Biochemist: The target is a GNAT family acetyltransferase from Vibrionaceae.

Its sequence is MIETPRLLLRKFELSDIESIVELLRNPEFMVYSPTGAMSYEQAIIRFQELLDAYEIHGIGKFALVEKSTGELIGYSGLENFSYQGKNVVELGYRIRPQSRGNGYAVEASSAVLDYAKQIGYSSVLALTEPENGQSQHILKKLGFERCGKGVFENMSVDYFEKCI

The starting minibinder is SREELRRIVRRLFRALKQFVAMVLLEMKEEGIIDSEELRRIAKEAEDLLKEFREYVERIIEEA

The two are predicted to dock like this:
Amino acid sequence: MIETPRLLLRKFELSDIESIVELLRNPEFMVYSPTGAMSYEQAIIRFQELLDAYEIHGIGKFALVEKSTGELIGYSGLENFSYQGKNVVELGYRIRPQSRGNGYAVEASSAVLDYAKQIGYSSVLALTEPENGQSQHILKKLGFERCGKGVFENMSVDYFEKCI
Amino acid sequence: SREELRRIVRRLFRALKQFVAMVLLEMKEEGIIDSEELRRIAKEAEDLLKEFREYVERIIEEA
Repeated sequence: MIETPRLLLRKFELSDIESIVELLRNPEFMVYSPTGAMSYEQAIIRFQELLDAYEIHGIGKFALVEKSTGELIGYSGLENFSYQGKNVVELGYRIRPQSRGNGYAVEASSAVLDYAKQIGYSSVLALTEPENGQSQHILKKLGFERCGKGVFENMSVDYFEKCI
Repeated sequence: SREELRRIVRRLFRALKQFVAMVLLEMKEEGIIDSEELRRIAKEAEDLLKEFREYVERIIEEA
């Protein structure tokens, strides 16, 4: 568990299923994603991946819990990713629509990057849709630099990298 | 082999956890339980599954 001024970053628990499935089915939450809003069945499968990630992969995403309300407001964390034929780790985050614009993504993801360094990673990848200006702004604030372009799951993406 | 049995047990308990999650979410969608009940039962179910898995894994280790 990781603590920031306003957030608790914790592993997902079975009791998060309703909140997470609701978010993954929400088109505003899932904007600029390969799938868009997930179906009910897709959301359940994705939740299971989030729930089991640490056991299976040794890394995963954290549930972001707002301390003041006790509410889950999104997630941020690391997943294994294949880039240019090499295995790397990718930072991914999403914040619920009503909590956006408050600096939560930077706050959470700064803590995730510190954690990544502590557990031995020297660099982290991120990817975002070229038209997602807000995410690109967030990545630049986190110290990422654009390093390439490509296609990921039929979506055009810009790749970003940070040495940590 | 003991290692094969461990692999099967891990997969079994992940499948059970998924099944419990699906059932609880469906019961909530049907109005049988509310969100607070879902969270409470889910926490209890997760604790029980963890305890049972630890027991089974210990039996395998000792065999």

Structural biologist: Every structure and binding effect we discuss is a computed prediction, not a measurement.

Biochemist: What happens with S to H at position 35 of the binder, together with R to N at position 39?

Structural biologist: Predicted binding is much weaker, so the starting design remains the parent sequence, the best so far and the one we build on. In its second helix, S35 hydrogen-bonds to target E18 and R39 rests against target S15. The variant cannot be placed reliably on the target, and neither substitution can be blamed alone.

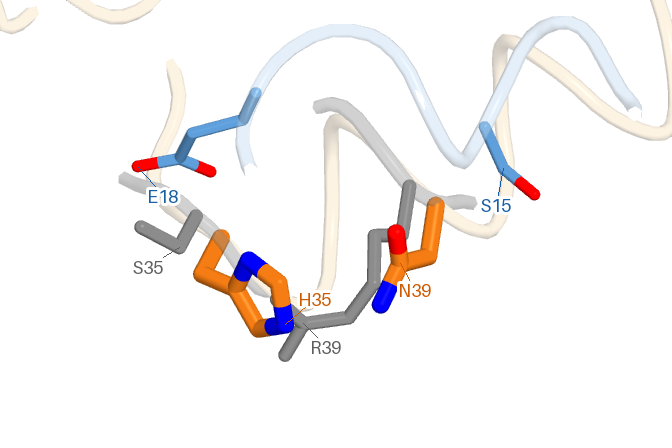
S to H at position 35 and R to N at position 39 near target S15 and E18, with old side chains gray, new ones orange and target residues blue. In every panel, a dashed line is a polar contact in that particular model; the text goes by what most predictions agree on, which may be fewer bonds.

Biochemist: What about M to L at position 27?

Structural biologist: Predicted binding is essentially unchanged, and the parent sequence stays. Neither side chain at this first-helix position consistently reaches the target. Binder K17 loses contact with target L14, and binder L25 with target V21, at no apparent cost.

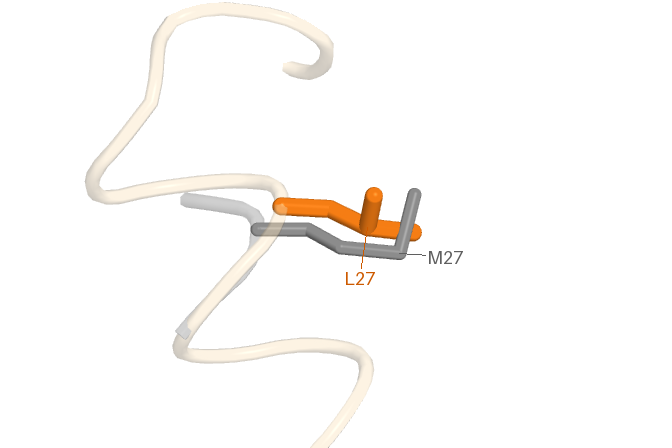
M to L at position 27, with no target residue near enough to draw.

Biochemist: And A to R at position 21 with L to Y at position 25?

Structural biologist: That scores far below the parent sequence and is dropped. In the first helix, A21 lies against target L14, while L25 nestles among target I17, E18, V21, Y40 and I44. No dependable bound arrangement emerges for the variant. The larger side chains may overcrowd this mostly hydrophobic patch.

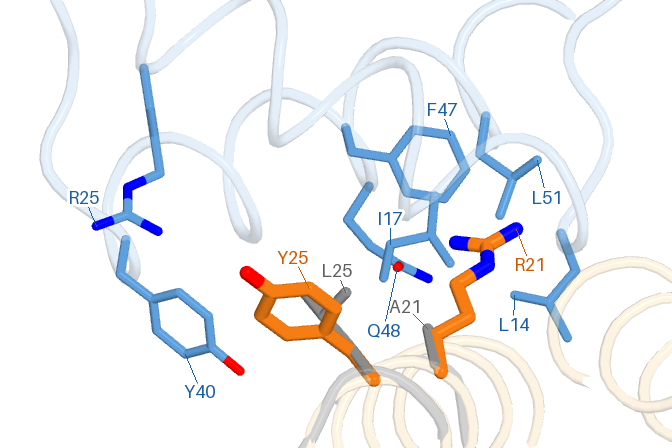
A to R at position 21 and L to Y at position 25, overlaid on the parent sequence's pose near target L14, I17 and Y40.

Biochemist: How does A to G at position 21 fare?

Structural biologist: It is predicted to improve binding, and this variant becomes the parent sequence. Alanine's methyl group presses against target L14, whereas glycine only grazes target L14 and I17. Removing the methyl might let the helix settle more comfortably, though the contacts alone don't explain the gain.

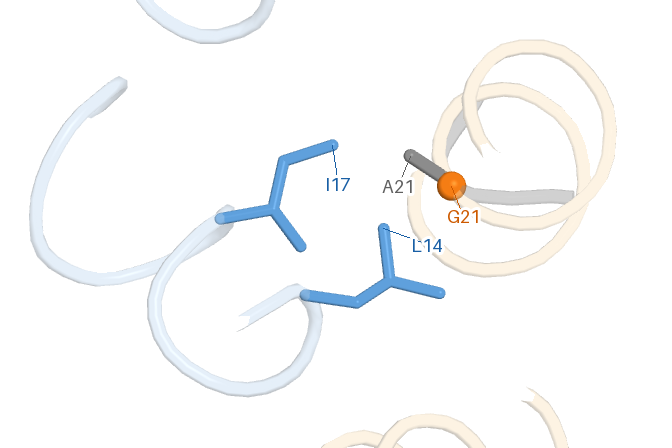
A to G at position 21 beside target L14 and I17.

Biochemist: What about Q to L at position 18 with E to D at position 26?

Structural biologist: Predicted binding is stronger, so both substitutions join G21 in the parent sequence. On the first helix, Q18 touches target Q48 and hydrogen-bonds to target D52. Leucine gives up that bond but lies against target I44 and Q48, while binder L25 loses its contact with I44. Position 26 only brushes target Y40 with either acid. The new hydrophobic contact plausibly helps, but neither substitution is tested alone.

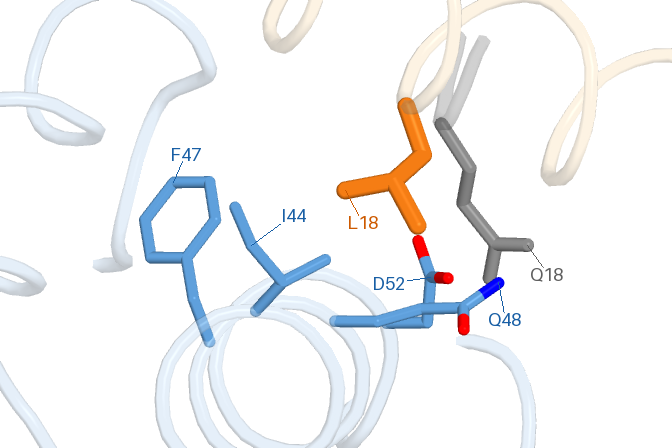
Q to L at position 18 among target I44, F47, Q48 and D52.

Biochemist: And R to K at position 10 with K to L at position 28?

Structural biologist: The variant scores about level with the parent sequence and is not kept. Both positions are in the first helix, and either residue at 10 just skims target E55. L28 still touches target E18 but cannot form lysine's salt bridge, which suggests that bridge is dispensable here.

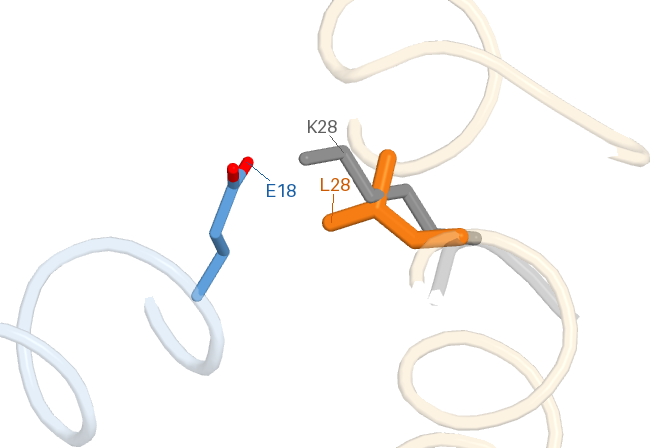
K to L at position 28 beside target E18.

Biochemist: What comes of K to S at position 17 with L to M at position 25?

Structural biologist: The pair is predicted to impair binding, so we leave it. K17, in the first helix, lies along target L14 and L51 and forms a salt bridge with target D52; serine scarcely reaches L14. M25 keeps target E18 and V21 but trades Y40 for I17. Elsewhere, binder R39 and K43 lose their contacts around target S15 and E13, while binder R14 gains a bridge to D52 and binder E46 meets E13. Shortening K17 may contribute, though this variant cannot separate the two substitutions.

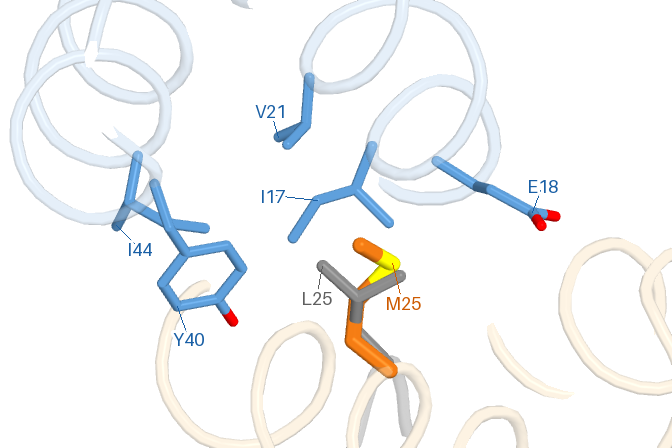
L to M at position 25 among target I17, E18, V21, Y40 and I44.

Biochemist: Suppose R to K at position 10 accompanies K to S at position 17?

Structural biologist: Predicted binding is weaker, and the parent sequence stands. K10 remains at the fringe of target E55. S17 again gives up target L51 and D52, with binder R14 bridging to D52 instead. Since K10 also appears in a neutral variant, serine is the likelier cause.

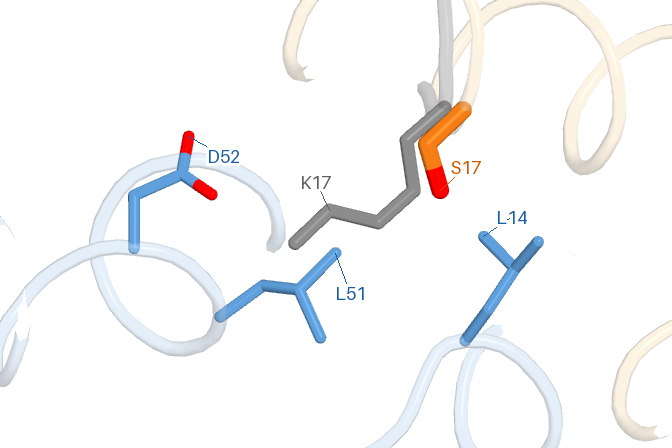
K to S at position 17 near target L14, L51 and D52.

Biochemist: How about A to K at position 15 with M to F at position 22?

Structural biologist: This scores below the parent sequence and is set aside. Within the first helix, position 15 makes no lasting contact either way. M22 leans on target I44, whereas phenylalanine meets target Y40, and binder K43 no longer rests against target S15. Losing the hydrophobic contact with I44 may matter, but I can't exclude an effect of K15.

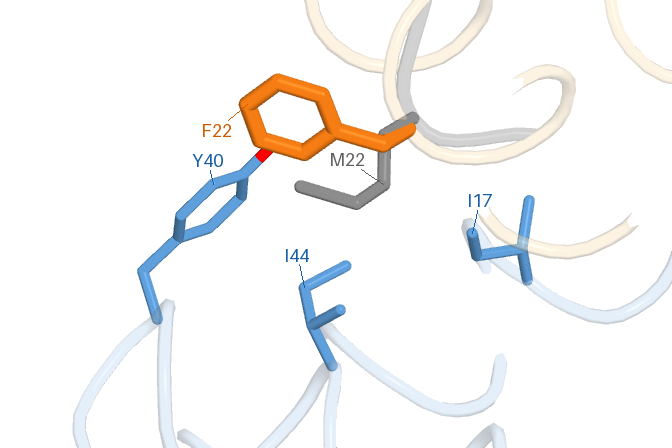
M to F at position 22 near target I17, Y40 and I44.

Biochemist: What does R to K at position 39 do?

Structural biologist: It leaves predicted binding about the same, so R39 stays. Both long, positive side chains rest against target S15, and they appear interchangeable there.

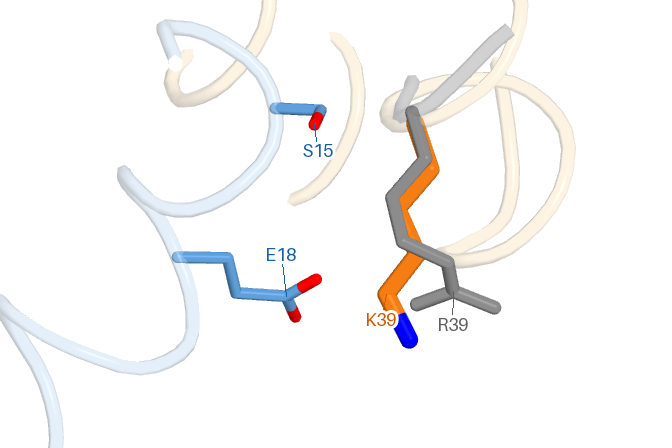
R to K at position 39 near target S15 and E18.

Biochemist: And L to M at position 25 with A to Q at position 42?

Structural biologist: Predicted binding is far weaker, and neither is kept. In the parent sequence, L25 touches target E18, V21 and Y40, and A42, on the second helix, fits against target L14 and S15. The variant's placement is too uncertain to read contacts from. Glutamine may be too large for alanine's spot, although M25 could share the blame.

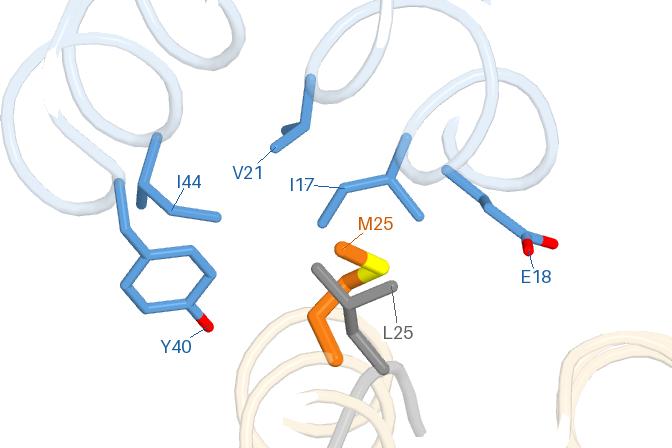
L to M at position 25 with target I17, E18, V21, Y40 and I44.

Biochemist: What about S to H at position 35 with E to K at position 46?

Structural biologist: Together they are predicted to impair binding severely, so the parent sequence holds. H35 retains the hydrogen bond to target E18. E46, in the second helix, contacts target L14 and hydrogen-bonds to its backbone, but lysine makes no stable contact. Binder K43 also loses its salt bridge to target E13. The lost backbone bond is a plausible cause, yet both variants carrying H35 fare very poorly, so histidine isn't cleared.

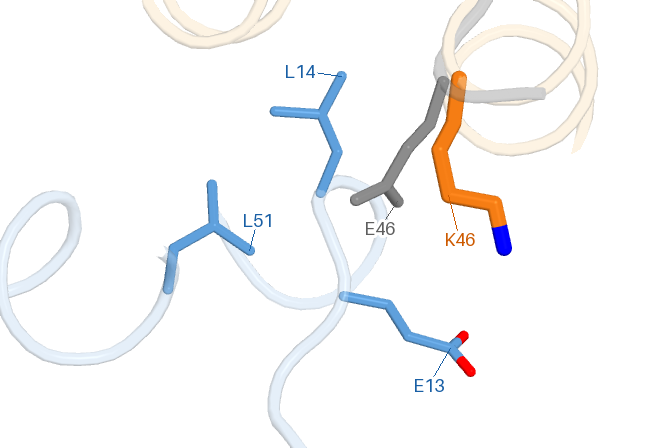
E to K at position 46 near target E13, L14 and L51.

Biochemist: How does G to I at position 21 fare with A to W at position 42?

Structural biologist: It scores far below the parent sequence and is discarded. G21 sits lightly by target L14 and I17, and A42 against target L14 and S15. With both enlarged, no trustworthy complex is predicted. I infer that there is little room around L14, though either substitution could be responsible.

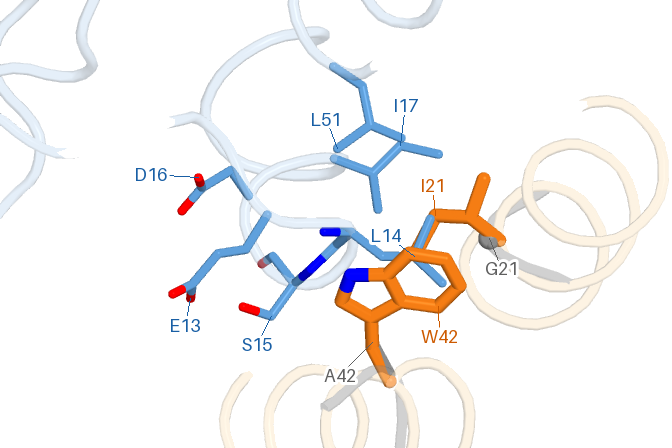
G to I at position 21 and A to W at position 42, overlaid on the parent sequence's pose near target L14, S15 and I17.

Biochemist: And M to D at position 22?

Structural biologist: Predicted binding is weaker, so M22 stays. Aspartate gains a hydrogen bond to target Y40 but gives up target I44. Phenylalanine makes the same switch of partners, which suggests that nonpolar contact with I44 is worth more here than reaching Y40.

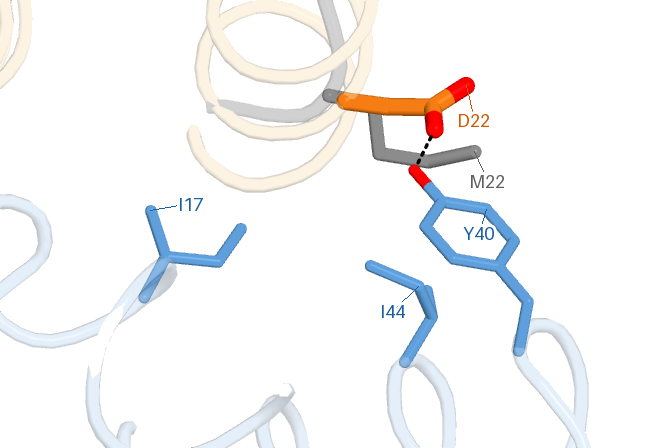
M to D at position 22 near target I17, Y40 and I44.

Biochemist: What happens with R to E at position 14 and M to V at position 22?

Structural biologist: That variant scores below the parent sequence and is not adopted. R14, on the first helix, lies against target D52, E55 and I56, forming a salt bridge with E55. Glutamate instead puts a negative charge beside both acids. V22 preserves the contact with target I44, and binder R10 now rests on E55. Charge repulsion is the likeliest explanation, although it isn't isolated.

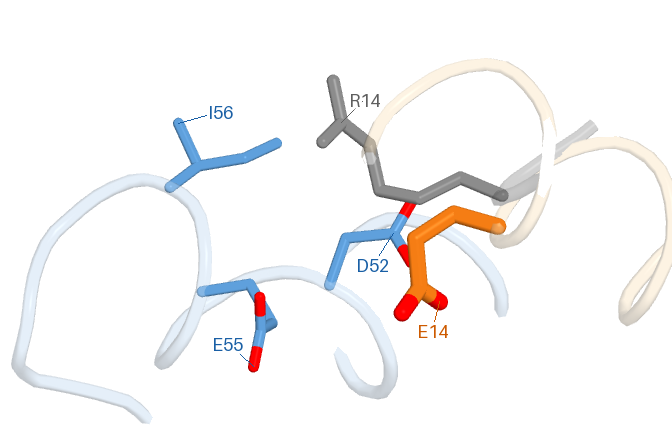
R to E at position 14 near target D52, E55 and I56.

Biochemist: What about R to K at position 53?

Structural biologist: There is no appreciable change in predicted binding, and R53 stays. Lysine preserves the salt bridge from the second helix to target E55, so either positive side chain seems to serve.

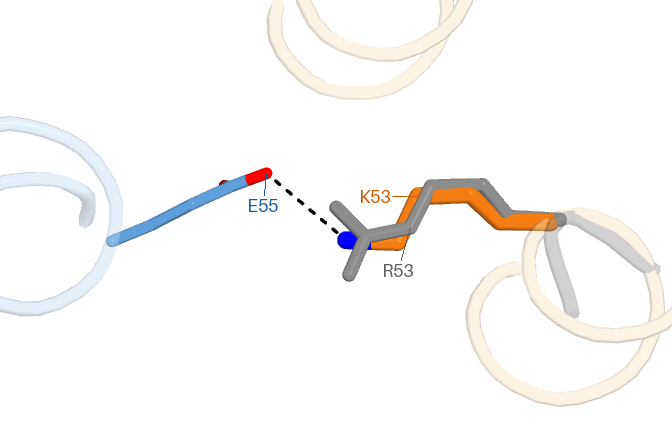
R to K at position 53 beside target E55.

Biochemist: And K to S at position 17 by itself?

Structural biologist: It is predicted to impair binding, so K17 is retained. Serine loses target L51 and the bridge to target D52, and hardly reaches target L14. Binder K43 also stops resting on target S15. Binder R14 picks up a bridge to D52 and binder E46 touches target E13, evidently without compensating. This isolates the substitution: lysine probably suits the site because its long hydrocarbon stem covers the leucines while its charged tip meets the acid.

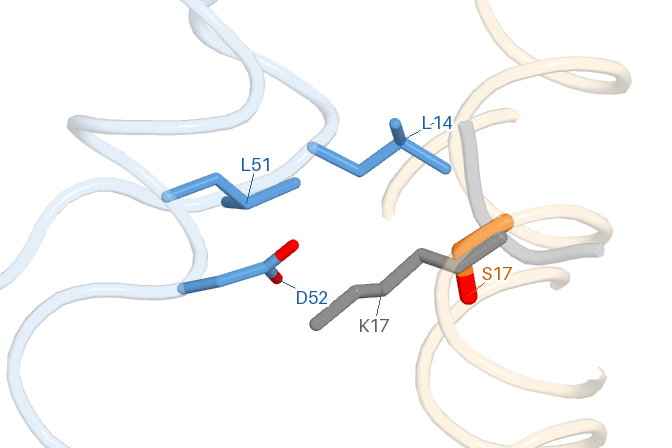
K to S at position 17 with target L14, L51 and D52.

Biochemist: Which design comes out best overall?

Structural biologist: The one carrying Q to L at position 18, A to G at position 21 and E to D at position 26. Its predicted binding is much stronger than the starting design's, and its interface is modelled with confidence.

Its sequence is SREELRRIVRRLFRALKLFVGMVLLDMKEEGIIDSEELRRIAKEAEDLLKEFREYVERIIEEA

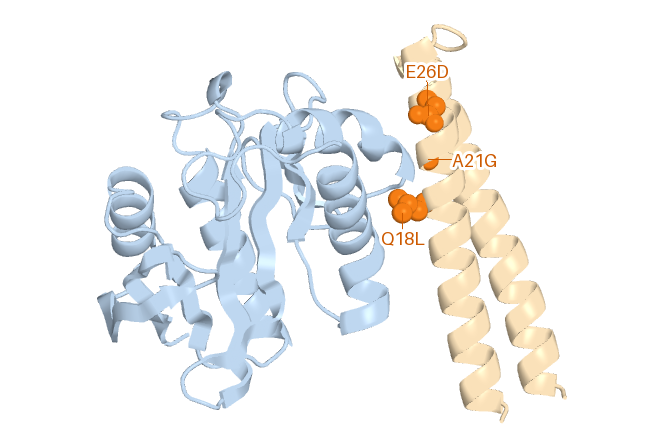
The whole final complex, with the target pale blue, the binder pale orange and side chains that differ from the start as orange spheres.

Biochemist: So what does this target want from a binder?

Structural biologist: The predictions favor a hydrophobic center flanked by complementary charges. On the binder's first helix, that means aliphatic side chains at 18 and 22 against target I44, leucine at 25 against target V21 and Y40, and very little bulk at 21, where glycine beats alanine. They favor long, positive residues at binder positions 14, 17 and 53, facing target D52 and E55, with the clearest evidence for K17. On the second helix, they favor keeping small A42 beside target L14, E46 bonded to that leucine's backbone, S35 bonded to target E18, and K43 paired with target E13.

Lysine serves as well as arginine at binder positions 39 and 53, and leucine appears tolerated at 27 and 28. The predictions argue against serine at 17 and aspartate at 22. Less certainly, because the evidence comes from paired substitutions, they also disfavor bulk at 21 or 42, aromatic rings at 22 or 25, histidine at 35, and charge reversal at 14 or 46.